Nanobody mutation trials against a Vps8 homolog

The target is the vacuolar protein sorting-associated protein 8 homolog of Ascaridoidea, identified by orthology to a human protein.

Target sequence, possibly a single domain: MGCNKVHSETSRVSEYLQNLILEGNLNQFEASVVRIPIDRQDIHYVMTTCRANRLHDGIIYVYNKALSDYLSPLEEMFENLSGFVDGEVLSDCEIAQGNKLLLYLQCCLAGRAYPFGSLPDDLVDKIPLQTYRCLI

Starting nanobody, numbered sequentially rather than by an antibody scheme: QVQLQESGGGLVQAGGSLRLSCAASGSSYIFNEMGWYRQAPGKLRELVAAINKYRNAKYADSVKGRFTISRDNAKNTVYLQMNSLKAEDTAVYYCNAILITRDDLTQYWGQGTQVTVSS

Predicted starting complex, target first:
Amino acid sequence: MGCNKVHSETSRVSEYLQNLILEGNLNQFEASVVRIPIDRQDIHYVMTTCRANRLHDGIIYVYNKALSDYLSPLEEMFENLSGFVDGEVLSDCEIAQGNKLLLYLQCCLAGRAYPFGSLPDDLVDKIPLQTYRCLI
Amino acid sequence: QVQLQESGGGLVQAGGSLRLSCAASGSSYIFNEMGWYRQAPGKLRELVAAINKYRNAKYADSVKGRFTISRDNAKNTVYLQMNSLKAEDTAVYYCNAILITRDDLTQYWGQGTQVTVSS
């Protein structure tokens, strides 16, 4: 009885998200991913879809909420930016990626959730230290 | 092909302890998360504990303070120390591992190991 209700809600969320992709509505897809509790989402589908469509906030959300992993997104953003050529004018996309990295880094160092809010109590002291060690 | 092998299950008296182990073979990758789920007869599989590659752990409320998860990245092995066991902890315990690449997210599951807590 409760099992059927839980499965139905997860299936409904998955169908809703899939329909947004079919409609080409990537902005609403990502906005929905970061607002729906992670335990109601198919994280395989969400991660794969966010990867394919370069939906960086969705990728961060899965790492942070599903795995309590705050460092892998940071490492990926550093890797993405390491290919930018010095002395050239950055595109709007490259500037946006750089700004996202800076905000994400600020949140991690401050013991705060990205892009706002609180980290879980058991992580608020750990994440700043882990982030600092990643930088050095 | 990745295979997860659980060990350490068995029969124990209430108030006792067990230590579960799960070793991954067939992969040299460090999994993003390893953990334990459990399923009692007639119930849904539920998360017990998980630990990511940076050793940040999470626990179900029902086991906080009694169970401790840890991992050895060099051995691709996750451990669950279960103390102060209760009859309600009786279940099949399944090892879980998550690997995330730039393309995909894959979950792996063990065959399960029985834990039985007697009065």

All structures and binding effects here are computed, not measured, and would need confirming by experiment.

1. The first trial is A57T, in the nanobody's CDR2, where Ala57 only grazes target Asp122. Computed against the starting design, the outcome is positive for binding. Thr57 stays just as peripheral, but binder Asn56 gains a hydrogen bond to the backbone of target Ser68, and binder Asp104 trades its hydrogen bond with target Thr48 for packing. The β-branched threonine may help indirectly by steadying CDR2. This design becomes the running best.

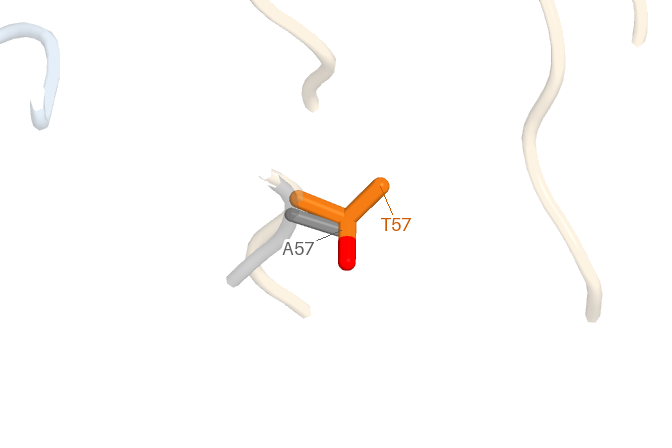
A57T, with the old side chain gray and the new one orange; target residues, blue in close-ups, are too distant to appear here. In every panel, a dashed line is a polar contact in that particular model; the description keeps to bonds found in a majority of the models.

2. N56S/K58R/R102L/D104M spans CDR2 and CDR3. Asn56 contacts target Ser68, Leu123 and Gln130, and Lys58 hydrogen-bonds to the backbone of target Ala66. Arg102 forms a salt bridge with target Glu79 and also meets Arg51, Glu76 and Asn80, while Asp104 rests against target Thr48. Relative to the running best, the set makes the predicted interaction much weaker. No reliable binding mode emerges. Losing the salt bridge is a plausible cause, though no mutation is isolated.

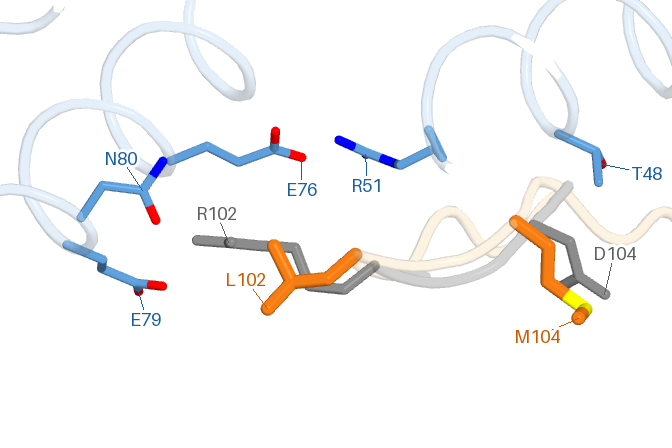
R102L and D104M, with target Thr48, Arg51, Glu76, Glu79 and Asn80.

3. Y54M replaces a CDR2 tyrosine that lies against target Asp69 and Leu71 and hydrogen-bonds to Glu75. The mutation is expected to weaken binding greatly. The nanobody can no longer be placed with confidence. Flexible methionine offers neither a flat ring nor a hydroxyl, and this partly acidic patch probably uses both.

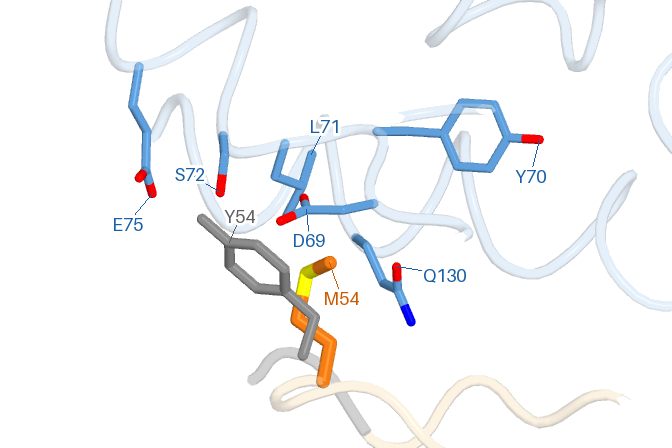
Y54M, with target residues including Asp69, Leu71 and Glu75.

4. N56D/T57K/T101P/R102T alters Asn56, which hydrogen-bonds to target Ser68 and Gln130, and Thr57, near target Asp122. In CDR3, the backbones of Thr101 and Arg102 bond to target Arg51, and Arg102 pairs with target Glu79. Computed against the running best, the outcome is strongly negative for binding. The modelled complex is too uncertain to show contacts. Proline may distort the loop, and threonine cannot replace the salt bridge, but the CDR2 changes could also contribute.

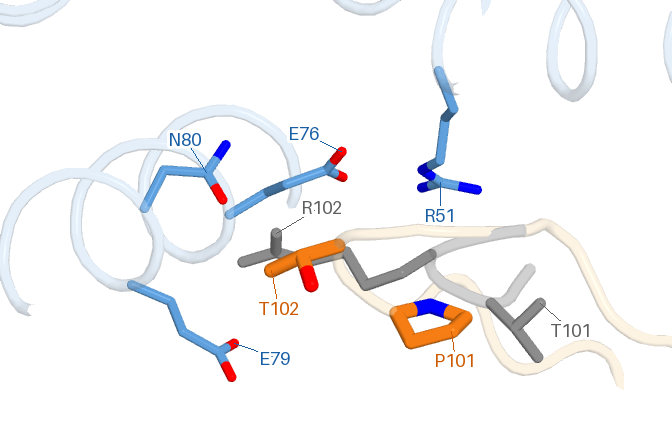
R102T and T101P, with target Arg51, Glu76, Glu79 and Asn80.

5. E33Y/Y54T/D103G/L105P involves all three CDRs. Glu33 leans on target Leu67, Tyr54 bonds to target Glu75, and Asp103 skims target Thr48 and Arg51. Leu105 nestles against target Ile43, His44 and Met47, with a backbone hydrogen bond to His44. Relative to the running best, these mutations make the modelled interaction far weaker. No dependable pose remains. Loss of the tyrosine ring and of the leucine's packing are both likely causes, and this trial cannot separate them.

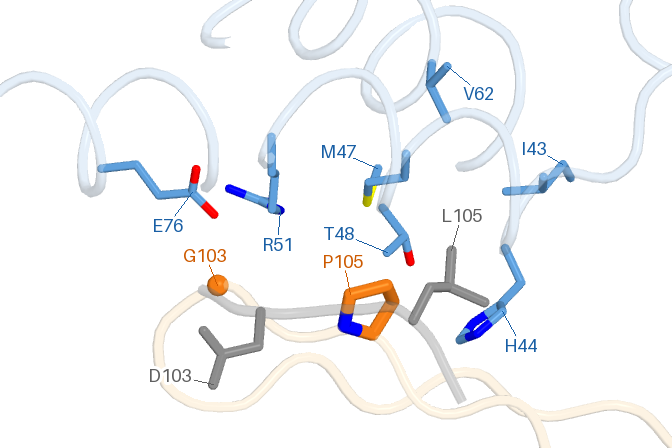
L105P and D103G, with target residues including Ile43, His44, Met47, Thr48 and Arg51.

6. Y54H puts a smaller aromatic ring where Tyr54 meets target Asp69, Leu71 and Glu75. It is expected to weaken binding. His54 still lies against target Leu71 and now hydrogen-bonds to Asp69, but the bond to Glu75 is gone. A ring seems enough to preserve the pose, while histidine probably lacks the reach of tyrosine's hydroxyl.

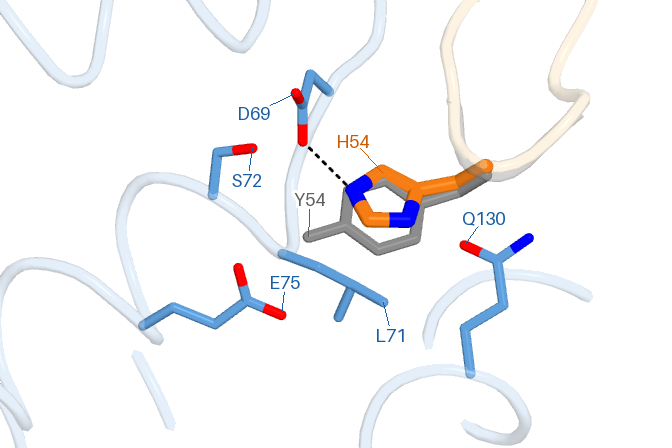
Y54H, with target Asp69, Leu71, Ser72, Glu75 and Gln130.

7. Y54S puts a short hydroxyl side chain in place of the same tyrosine, beside target Asp69, Leu71 and Glu75. The computed outcome against the running best is sharply negative for binding. The nanobody has no well-defined placement. A hydroxyl alone appears insufficient, presumably because serine can neither cover target Leu71 nor extend to Glu75.

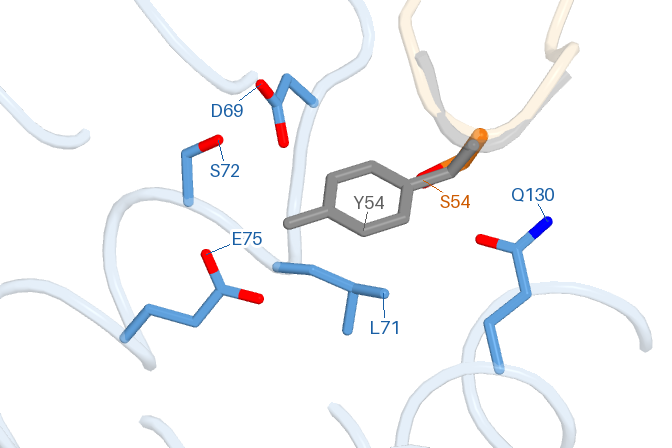
Y54S, with target Asp69, Leu71, Ser72, Glu75 and Gln130.

8. D104T changes the CDR3 aspartate that rests against Thr48 on a target helix. Relative to the running best, it makes the predicted interaction stronger. Thr104 keeps that packing and adds a hydrogen bond to the same residue. A small, uncharged side chain may suit this spot better than a carboxylate, which is costly to shield from water. D104T joins A57T in the running best.

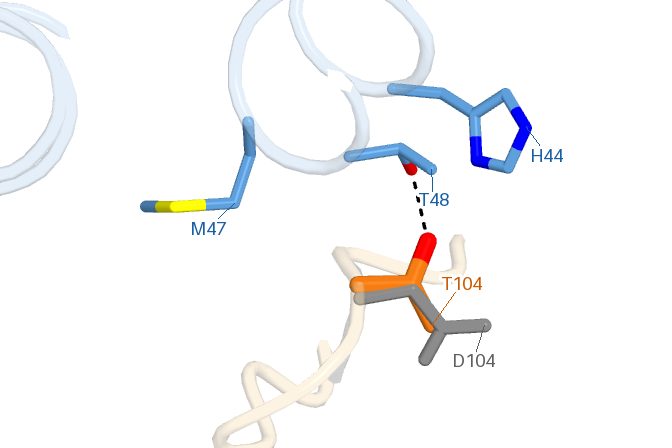
D104T, with target His44, Met47 and Thr48.

9. In S28I/I100V/D103T/T104G, CDR1's Ser28 has no lasting target contact, and Ile100 sits against target Met47, Tyr63 and Leu67. Asp103 brushes target Thr48 and Arg51, and Thr104 bonds to target Thr48. The set is expected to leave binding about as is. Val100 retains only target Tyr63, Thr103 and Gly104 make glancing contact, and Ile28 stays clear. The contacts do not explain why these losses are tolerated, and gains elsewhere may offset them. The set is not carried forward.

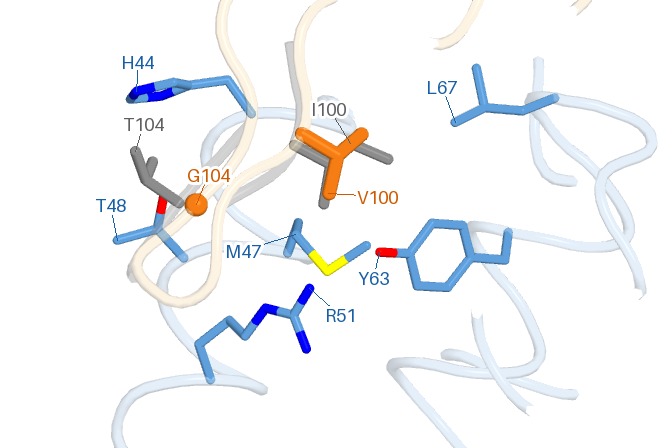
I100V and T104G, with target His44, Met47, Thr48, Arg51, Tyr63 and Leu67.

10. N56D/R102Y/T104S/L105F changes Asn56, bonded to target Ser68 and Gln130; Arg102, paired with target Glu79; Thr104, bonded to target Thr48; and Leu105, seated on target Ile43, His44 and Met47. Computed against the running best, the outcome is heavily negative for binding. No trustworthy interface is found. Tyrosine removes the positive charge facing Glu79, and phenylalanine may crowd the leucine's site, though neither effect is tested alone.

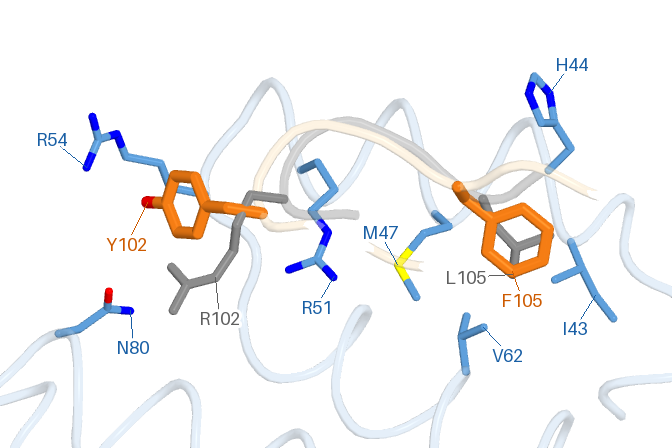
L105F and R102Y, with target residues including Ile43, His44, Met47, Arg51 and Asn80.

11. N32W/T101I/R102Q/T104K replaces CDR1's Asn32, which touches target Leu67, along with Thr101, Arg102 and Thr104, whose target partners include Arg51, Glu79 and Thr48, respectively. Relative to the running best, the predicted interaction becomes much weaker. The binding geometry is unresolved. Glutamine can hydrogen-bond but cannot form a salt bridge, Lys104 may be repelled by target Arg51, and tryptophan may be too bulky. Any of these could matter.

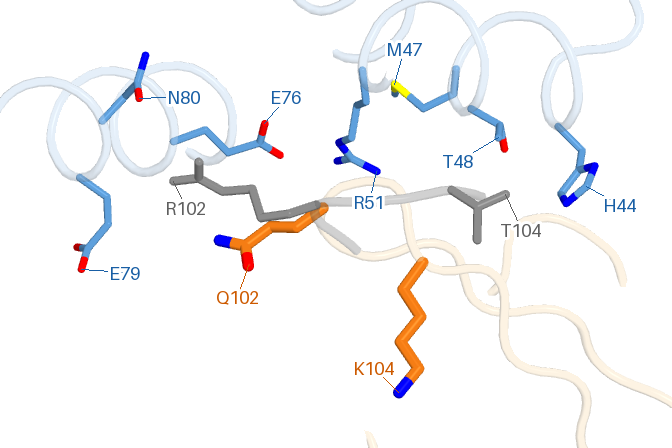
R102Q and T104K, with target residues including Thr48, Arg51, Glu76, Glu79 and Asn80.

12. In N52G/Y54S/I100F/D103S, Asn52 hydrogen-bonds to the target backbone at Leu67 and Ser68, and Tyr54 now bonds to target Ser72 as well as Glu75. Ile100 covers target Met47, Tyr63 and Leu67, while Asp103 lies at the rim. The combination is expected to weaken binding severely. It yields no convincing pose. Y54S alone has a similar effect in trial 7 and could account for this, so little can be inferred about the other mutations.

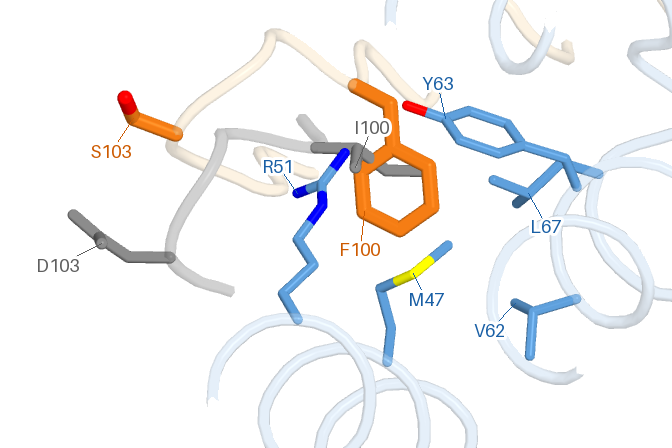
I100F and D103S, with target Met47, Arg51, Val62, Tyr63 and Leu67.

13. S28I/Y29F/F31L/D103T changes three CDR1 residues without persistent target contacts, plus Asp103, which grazes target Thr48 and Arg51. Computed against the running best, the outcome is positive for binding. The new CDR1 residues remain off the interface and Thr103 is still marginal, so contacts do not explain the gain. A shift in preferred loop shape is possible, but no single mutation can be credited. All four enter the running best.

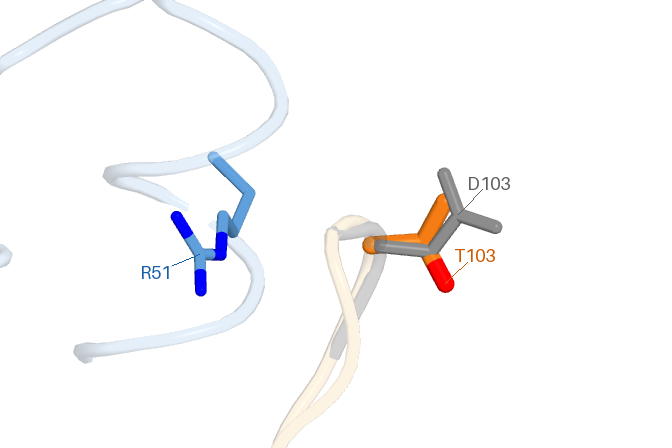
D103T, with target Arg51.

14. L105P replaces the CDR3 leucine that fits against target Ile43, His44 and Met47 and bonds to His44 through its backbone. Relative to the running best, it makes the computed interaction far weaker. The complex has no reliable arrangement. Proline offers less hydrophobic reach, lacks a backbone NH and restricts the loop, so it may disrupt both packing and hydrogen bonding. This mutation alone could also account for trial 5.

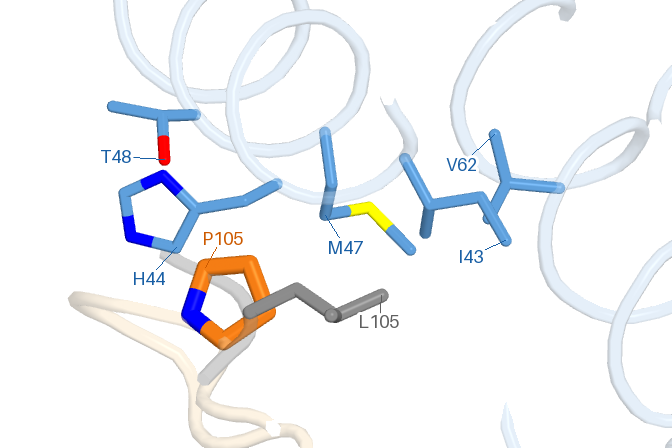
L105P, with target Ile43, His44, Met47, Thr48 and Val62.

15. N52I replaces the CDR2 asparagine that hydrogen-bonds to the backbone of target Leu67 and Ser68. It is expected to weaken binding greatly. The nanobody's position on the target becomes uncertain. Isoleucine's branched, nonpolar side chain cannot make those bonds and probably leaves the target's backbone groups without partners. The running best is unchanged.

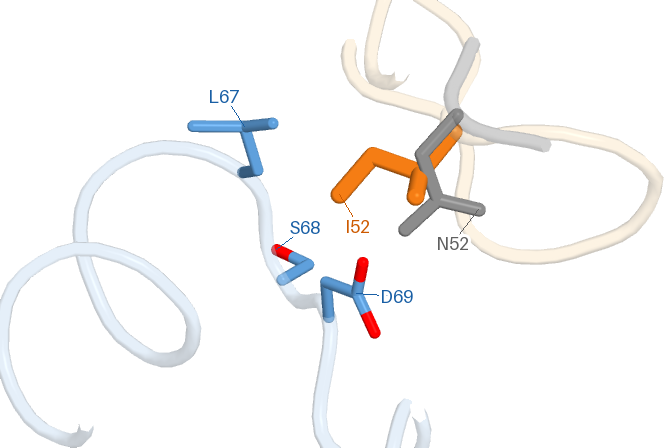
N52I laid onto the earlier design's pose, with target Leu67, Ser68 and Asp69.

The overall best design comes from trial 13 and carries S28I/Y29F/F31L/A57T/D103T/D104T. It is predicted to bind far better than the start, with a confidently modelled interface.

Final sequence: QVQLQESGGGLVQAGGSLRLSCAASGSIFILNEMGWYRQAPGKLRELVAAINKYRNTKYADSVKGRFTISRDNAKNTVYLQMNSLKAEDTAVYYCNAILITRTTLTQYWGQGTQVTVSS

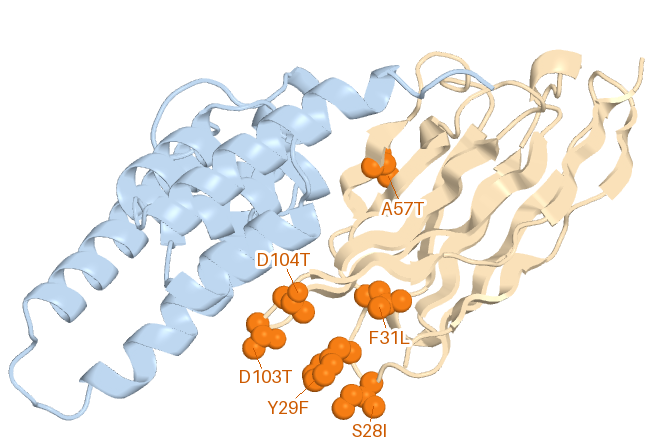
The final complex, with the target pale blue, the nanobody pale orange and the side chains that differ from the start as orange spheres.

Against this target, the predictions favor an interface carried by CDR2 and CDR3. Single mutations support keeping Asn52, a small amide facing the target backbone at Leu67 and Ser68; Tyr54, whose ring covers target Leu71 and whose hydroxyl reaches Glu75; and Leu105, an aliphatic side chain against target Ile43, His44 and Met47. A positive Arg102 opposite target Glu79 also looks important, although it is only ever replaced alongside other mutations. Binder Asn56 and Lys58 supply further hydrogen bonds, and Ile100 adds hydrophobic packing.

Predicted gains come from around this core: threonine at binder positions 57 and 104, and the CDR1 changes together with D103T. The predictions argue against a nonpolar residue at 52, a shorter or nonaromatic one at 54, proline at 105, and combinations that remove the charge at 102.